Target, a bacterial PTS EIIB type-2 domain-containing protein: MKVSKIMCACGSGLGSSLMVEMNIQDVLKKMGIEGISVSHSTTSDVKPGAADLFVVGRDLADFIKDVPEEQIIVLQNIIDKNELEEKLREKNIEA

Starting binder, a nanobody (VHH): EVQLVESGGGLVQPGRSLTLSCAASGFTVSDAYLGWYRQAPGKQRELVAAIIRDFTEYADSVKGRFTISRDNAKNSIYLQMNSLRPEDTALYYCAAREYGGYTFYWGQGTQVTVSS

Predicted structure:
């Protein structure tokens, strides 16, 4: 999957966009992938074309309507960095 | 061994201010994700404020009233709480994930009670 930009967003509860963004950057670095822009945003900014891949908490999954499912990662546990790494690896990301 | 120790909670009247402190040991706070969370009776734990490097994030309910800060020399983080409301009553937790780490650490919590 060709990815230049990843966007993360959290709704409420334990979700922190800063934490998820940091975790994505750490995992990409561990995967040896460079050149991908990672940003965080509000729930209202998660729209088609805003990024190549979206990482969101489960509370936001039903909010993401017009984005293809292959471009979305839904985290069941937003603070679980192992879950994030597994799901990022499944996308076979290429910068 | 990582430890997070909160202090500064107490009973205060509505409209007053309180400063929470969190002393960290076993890791360096400068590059870590650091957050303040709270849990009111009967509610789920929620993010209040977070900081990493130069970026901060706040829950909408506390924007303009609460300020998170970090002191790298003291390896500590703080939450300045102004214009306190009864709805801010909760157990407040310091939380962290160190750079490159996989473990999410929690403190024991400090109680804040806002009541007449």
């Amino acid at each position: 999957m060709k990815v230049s930009k990843i966007m993360c967003a959290c709704g409420s509860g334990l979700g922190s966009s800063l934490m998820v963004e940091m975790n994505i950057q750490d995992v990409l670095k561990k995967m040896g992938i460079e050149g991908i822009s990672v940003s965080h945003s509000t729930t209202s900014d998660v729209k088609p074309g805003a990024a190549d891949l979206f990482v969101v908490g489960r509370d936001l999954a039903d909010f993401i309507k017009d984005v293809p499912e292959e471009q979305i990662i839904v985290l069941q546990n937003i603070i679980d960095k192992n879950e994030l790494e597994e799901k990022l690896r499944e996308k076979n990301i290429e910068a | 061994e990582v430890q997070l120790v909160e202090s500064g909670g107490g009973l205060v009247q509505p409209g007053r201010s309180l400063t929470l402190s969190c002393a960290a040991s076993g890791f360096t706070v400068s590059d870590a994700y650091l957050g303040w969370y709270r849990q009111a009776p009967g509610k789920q734990r929620e993010l209040v404020a977070a900081i990493i490097r130069d970026f901060t994030e706040y829950a909408d309910s506390v924007k303009g009233r609460f300020t998170i800060s970090r002191d790298n020399a003291k390896n500590s983080i703080y939450l300045q709480m102004n214009s306190l409301r009864p709805e801010d009553t909760a157990l407040y937790y310091c939380a962290a994930r160190e750079y490159g780490g996989y473990t999410f650490y929690w403190g024991q919590g400090t109680q804040v009670t806002v009541s007449s």

The site on the target ran from a loop at Gly13 to Ser16, along a helix bearing Leu18, Met19, Met22, Asp26 and Lys30, to a patch formed by Ile79, Lys81, Asn82 and Glu85. The starting nanobody met the loop with framework residues, the beginning of the helix with CDR1 and CDR2, and both helix and patch with CDR3. Numbering is sequential along each chain and follows no antibody scheme.

Each design was made from the best one so far, the incumbent, and ranked against it. Structures and outcomes alike were computed, with a model's assessment of the interface standing in for any assay.

G100W yielded a binder predicted to grip the target far less firmly than the starting design. In CDR3, Gly100 had hydrogen-bonded through its backbone to target Asp26. With tryptophan there, the nanobody could not be placed reliably. The large indole may not have fitted this version of the loop.

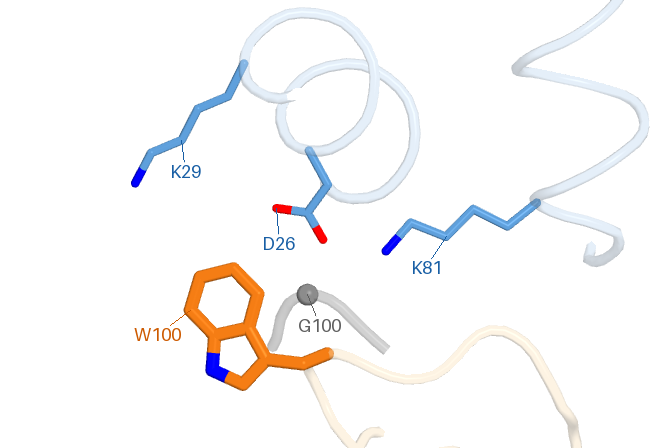
G100W near target Asp26, Lys29 and Lys81, with the old residue in gray, the new side chain in orange and target residues in blue. Each close-up shows one of several predicted models, with close polar atoms joined by dashes; the text counts only contacts that most of the models share.

I52V+Y99L was modeled next, and it appeared to enhance binding. In CDR2, Ile52 had touched target Leu18 and Met22, while the shorter valine reached only Leu18. In CDR3, Tyr99 had rested against target Asp26, while leucine lay against Met22, plausibly a better match of nonpolar surfaces. Neither mutation was tried alone, so neither could take the credit. Both were carried forward.

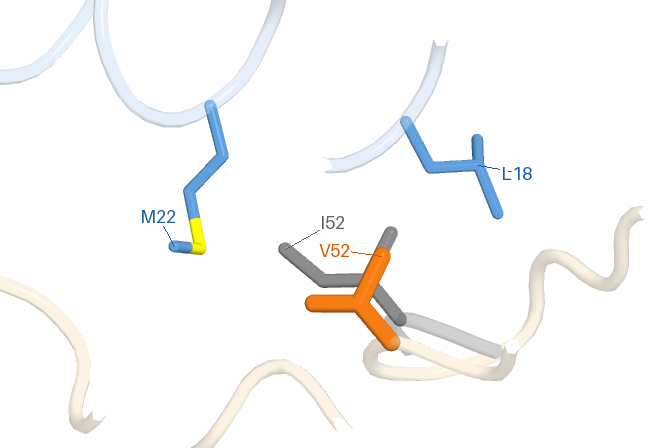
I52V beside target Leu18 and Met22.

Predicted binding after E57F+R97Y was greatly reduced. Binder Glu57 had hydrogen-bonded to target Ser16 and the backbone of Ser17 and Leu18. Binder Arg97 had lain against target Met22 and Lys81 and bonded to the backbone of Ile79. Phenylalanine cannot supply glutamate's hydrogen bonds, but the double mutant gave no dependable structure, and the loss could not be assigned to either change.

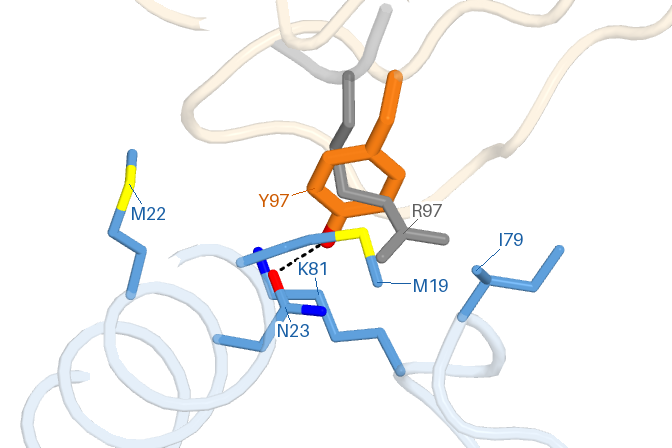
R97Y among target Met19, Met22, Asn23, Ile79 and Lys81.

Y33I was expected to weaken binding severely. In CDR1, Tyr33 had hydrogen-bonded to target Ser16 and nestled against Ser16, Met19 and Met22. The model found no convincing arrangement for the variant. A short, branched side chain probably could not span the surface covered by the ring, and methionines make favorable partners for aromatic groups.

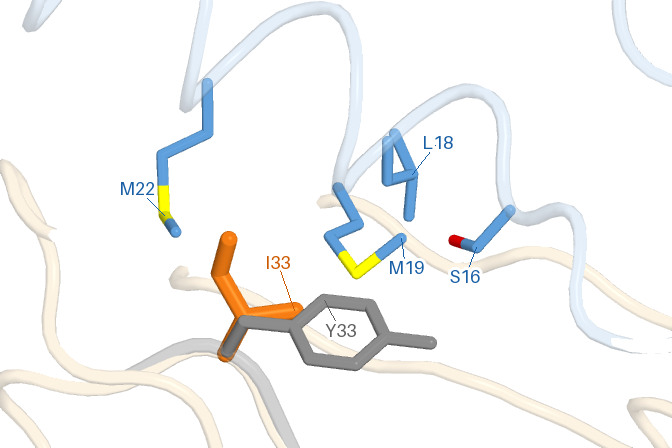
Y33I laid onto the incumbent's pose, with target Ser16, Leu18, Met19 and Met22.

R97Q gave a binder that, in the model, held the target more firmly than the incumbent did. Glutamine kept the contact with target Met22, gave up Lys81 and Ile79, and formed a hydrogen bond to Asn23. Elsewhere, binder Gly100 lost its bond to target Asp26. Pairing two amides, and removing a positive charge from beside target Lys81, may have outweighed these losses. This design became the incumbent.

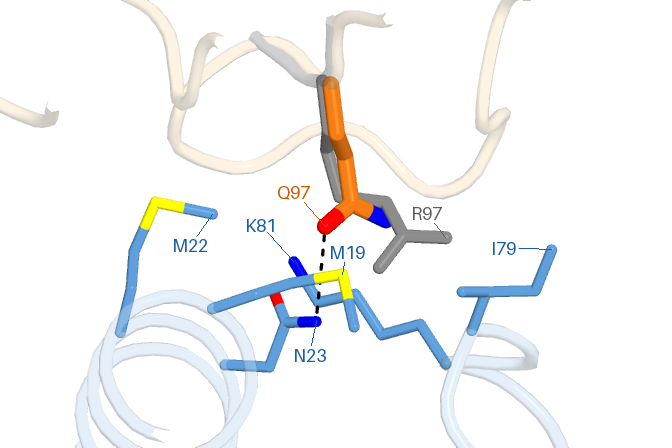
R97Q among target Met19, Met22, Asn23, Ile79 and Lys81.

When G100Y was modeled, it appeared to leave binding essentially unaffected. Binder Gly100 had only grazed target Asp26 and Lys81. Tyrosine settled against Asp26, while binder Tyr33 lost its hydrogen bond to target Ser16. The position could thus accept an aromatic ring in this background, despite the earlier result with tryptophan. The mutation was not kept.

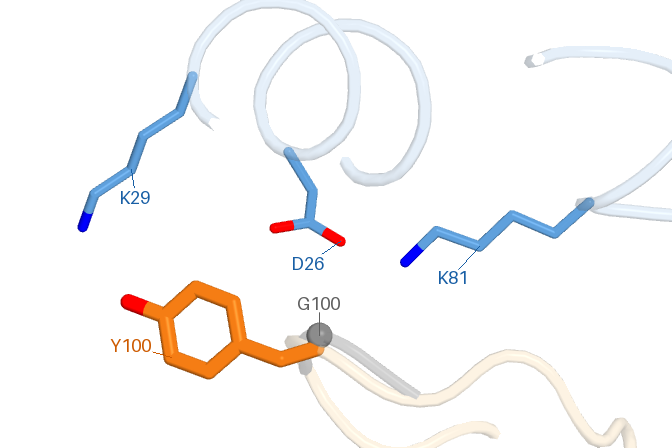
G100Y near target Asp26, Lys29 and Lys81.

After E57D, computed binding fell sharply. Aspartate lost the hydrogen bonds that binder Glu57 had made to target Ser16, Ser17 and Leu18, and touched Leu14 instead. The nanobody shifted, separating its Tyr33 from target Ser16 and its Tyr37 from target Leu14. Because the charge was unchanged, reach was the likely problem. The first turn of a helix exposes backbone NH groups that suit a carboxylate, and aspartate is a methylene shorter than glutamate.

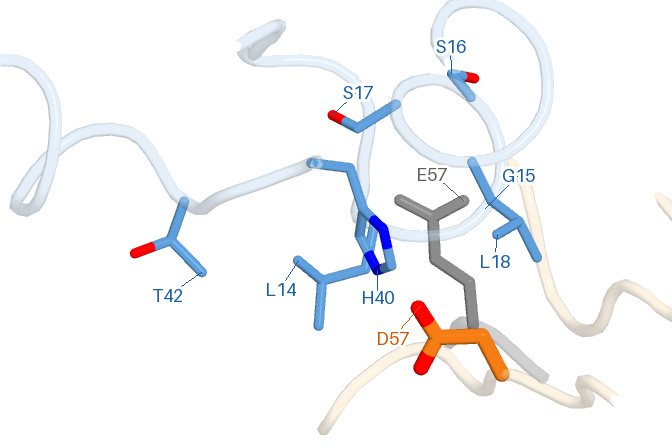
E57D with target Leu14, Gly15, Ser16, Ser17, Leu18, His40 and Thr42.

Y102E was expected to weaken binding greatly. In CDR3, Tyr102 had lain across target Lys30, Lys81, Asn82 and Glu85, hydrogen-bonding to Lys30 and Glu85. Glutamate merely brushed the lysines and Asn82, and binder Glu57 lost its packing against target Ser17. The nearby positive charges apparently could not compensate for the missing ring, and target Glu85 may have repelled the new acid.

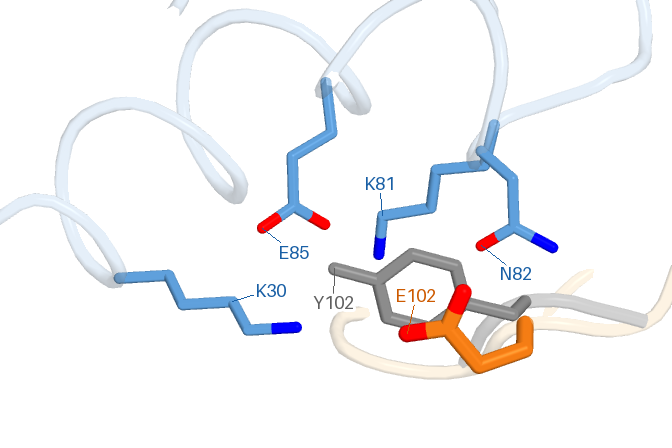
Y102E beside target Lys30, Lys81, Asn82 and Glu85.

G101D+Y102G produced a binder with a far weaker predicted grip than the incumbent's. Binder Gly101 had made a backbone hydrogen bond to target Lys81, next to the patch covered by binder Tyr102. The variant had no trustworthy placement. Removal of the ring would fit the Y102E result, although a contribution from the aspartate could not be excluded.

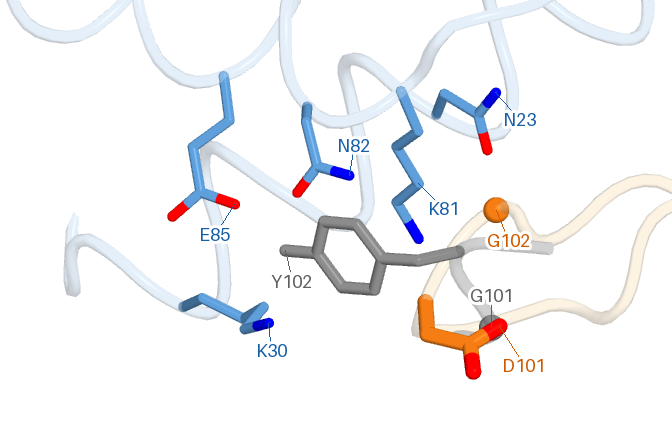
G101D+Y102G laid onto the incumbent's pose, with target Asn23, Lys30, Lys81, Asn82 and Glu85.

The next mutation modeled was F55R, which appeared to enhance binding. In CDR2, Phe55 had leaned on target Leu18. Arginine preserved that contact and added a salt bridge to target Glu21, and the backbone of binder Gly100 gained a hydrogen bond to target Lys30. An aliphatic stem with a charged tip may suit a leucine bordered by an acid better than a phenyl ring does. F55R was carried forward.

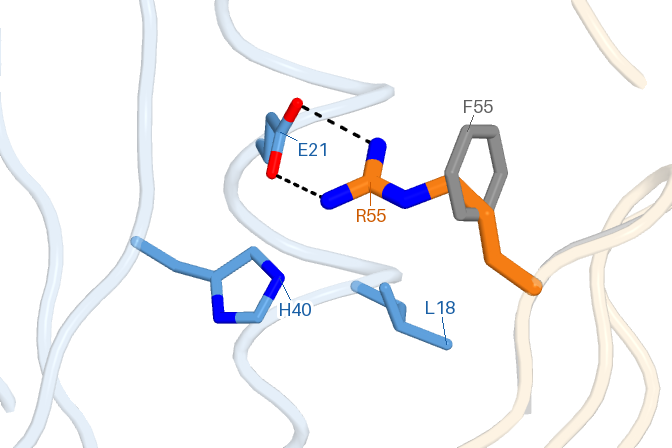
F55R near target Leu18, Glu21 and His40.

Predicted binding after G100Y, now made in the new incumbent, was about unchanged. The binder's backbone bond to target Lys30 gave way to contact with Asp26 and a hydrogen bond to Lys29. This looked like an even exchange, and glycine stayed.

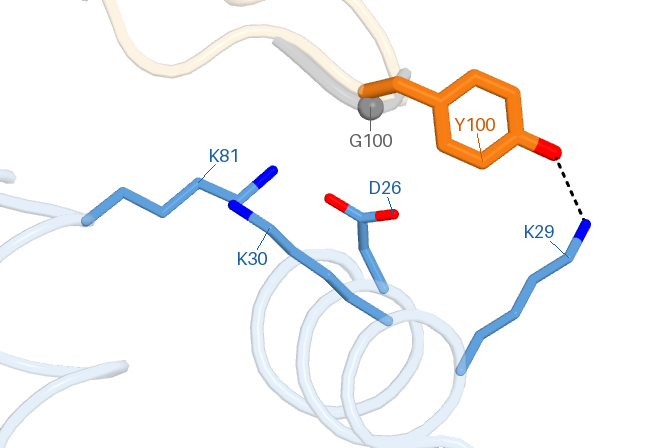
G100Y near target Asp26, Lys29, Lys30 and Lys81.

Y102F was expected to weaken binding. Phenylalanine still rested on target Lys81 and Asn82, but lost the tyrosine's packing and hydrogen bond with Glu85. The bond from binder Gly100 to target Lys30 also disappeared. The penalty was milder than that of Y102E, suggesting that ring and hydroxyl each contributed.

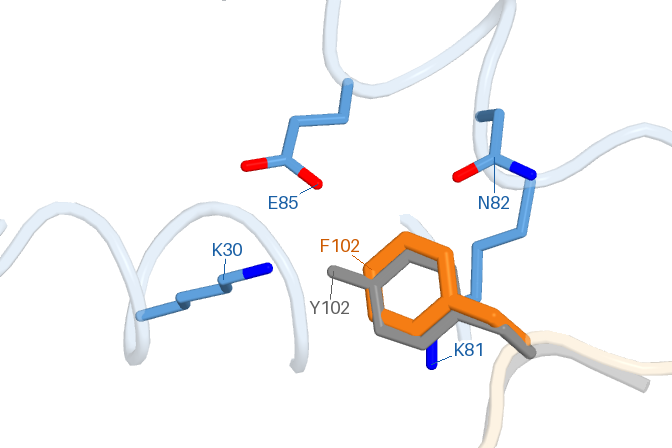
Y102F beside target Lys30, Lys81, Asn82 and Glu85.

R55G yielded a binder computed to hold the target about as firmly as the incumbent. Glycine lost the salt bridge to target Glu21 and scarcely reached Leu18, so the contacts did not explain the result. The earlier gain from F55R may have owed more to removing phenylalanine than to forming an ion pair. The binder kept Arg55.

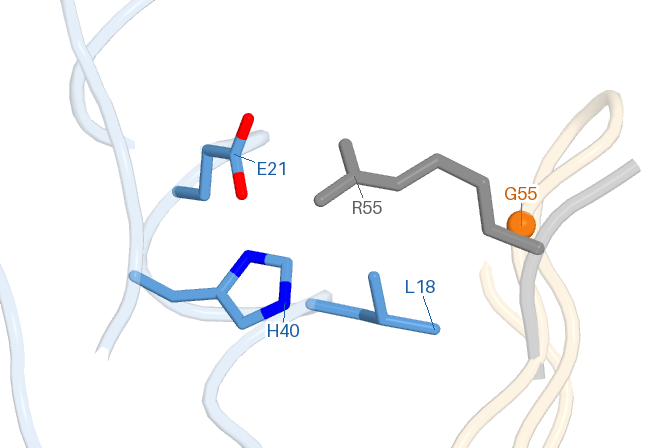
R55G near target Leu18, Glu21 and His40.

As modeled, G101M seemed to leave binding unaffected. Methionine made the same backbone hydrogen bond to target Lys81 as glycine and added no other contact. The position appeared to work through its main chain, and the incumbent stood.

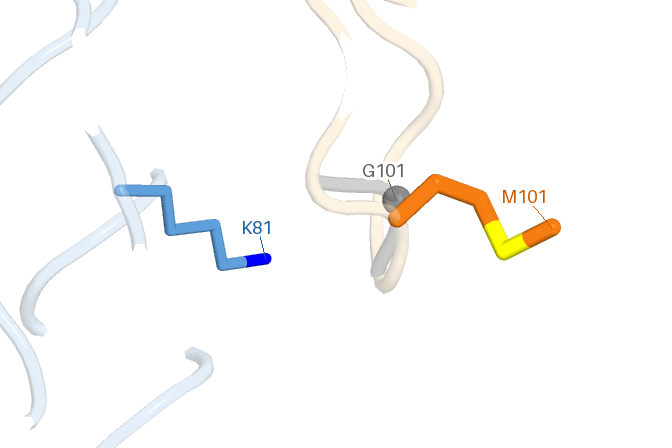
G101M beside target Lys81.

Following Y33R, predicted binding was much reduced. The fit of binder Tyr33 against target Ser16, Met19 and Met22 was replaced by a complex too uncertain to interpret. Arginine offered length and hydrogen-bond donors, but would have brought a charge to a largely nonpolar surface. Together with Y33I, this pointed to a preference for a broad, neutral ring.

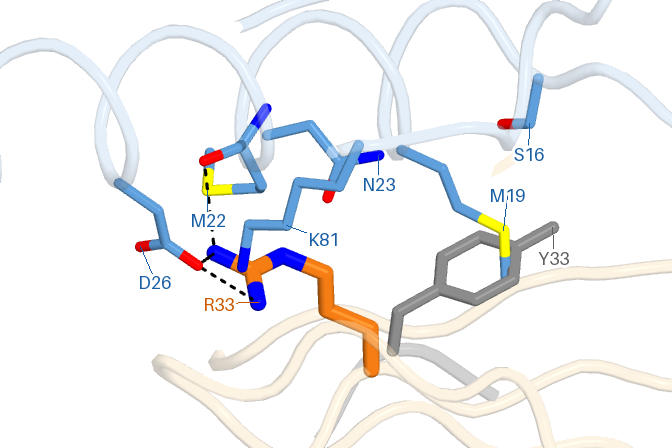
Y33R with target Ser16, Met19, Met22, Asn23, Asp26 and Lys81.

E57H was expected to weaken binding by a wide margin. Histidine touched target Leu18 but made none of glutamate's hydrogen bonds at the start of the helix. Binder Glu46 also parted from target Gly13, and binder Gly100 from target Lys30. An imidazole presumably could not reproduce the charge and geometry of the carboxylate.

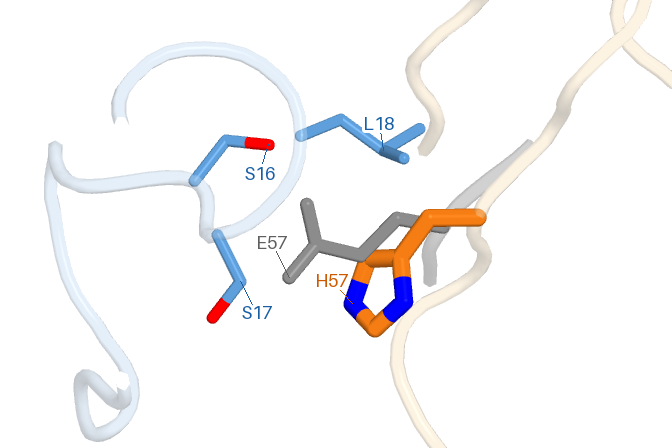
E57H beside target Ser16, Ser17 and Leu18.

E57N gave a binder predicted to grip less firmly than the incumbent. Asparagine likewise retained only the contact with target Leu18. The contacts did not show why it cost less than aspartate or histidine, but all three results suggested that the position needed both the length and the charge of glutamate.

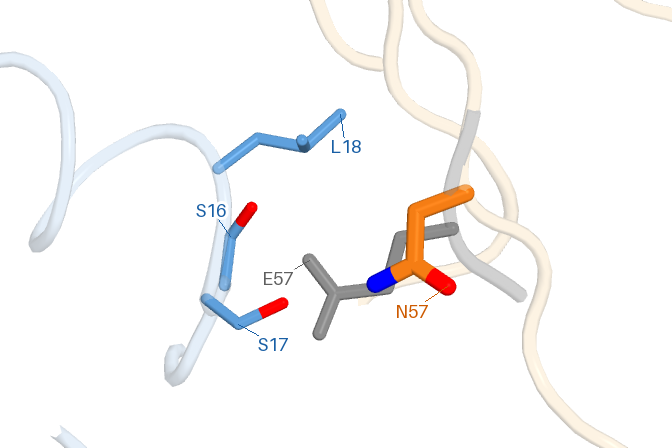
E57N beside target Ser16, Ser17 and Leu18.

The best design of the series carried I52V+F55R+R97Q+Y99L. It ranked far above the start in predicted binding, and its interface was modeled with confidence.

Its sequence: EVQLVESGGGLVQPGRSLTLSCAASGFTVSDAYLGWYRQAPGKQRELVAAIVRDRTEYADSVKGRFTISRDNAKNSIYLQMNSLRPEDTALYYCAAQELGGYTFYWGQGTQVTVSS

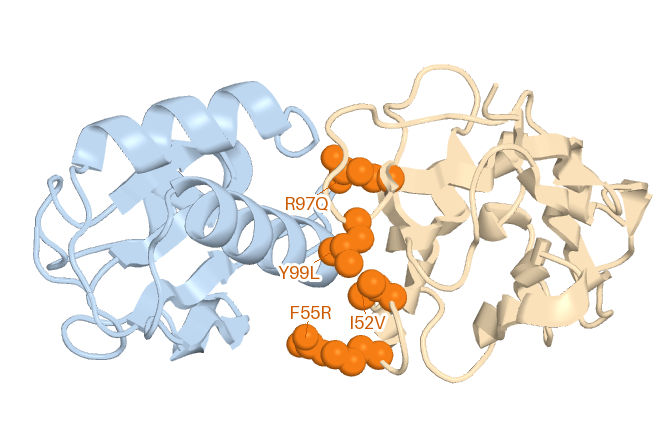
The whole final complex, with the target in pale blue, the binder in pale orange and side chains that differ from the start as orange spheres.

Overall, the predictions favored a binder built around three side chains. Glutamate at 57 hydrogen-bonded to target Ser16 and the exposed backbone of Ser17 and Leu18. Tyrosine at 33 covered target Ser16, Met19 and Met22. Tyrosine at 102 laid its ring on target Lys81 and Asn82 and offered its hydroxyl to Glu85. Binder Tyr37, Arg45, Glu46, Leu47 and Trp106 met the target loop around Gly13 and Leu14, and binder Phe104 met target Met19 and Ile79, though none of these was varied.

Around that core, the predictions preferred a neutral amide at binder position 97, facing target Asn23. They also favored, as a pair, valine at 52 and leucine at 99 against target Leu18 and Met22. Binder position 55 did about as well with glycine as with arginine, 100 tolerated tyrosine, and 101 tolerated methionine. The changes they argued against were shortening or neutralizing Glu57, putting an aliphatic or charged residue at 33, removing the ring or hydroxyl at 102 and, at least in the starting background, placing tryptophan at 100.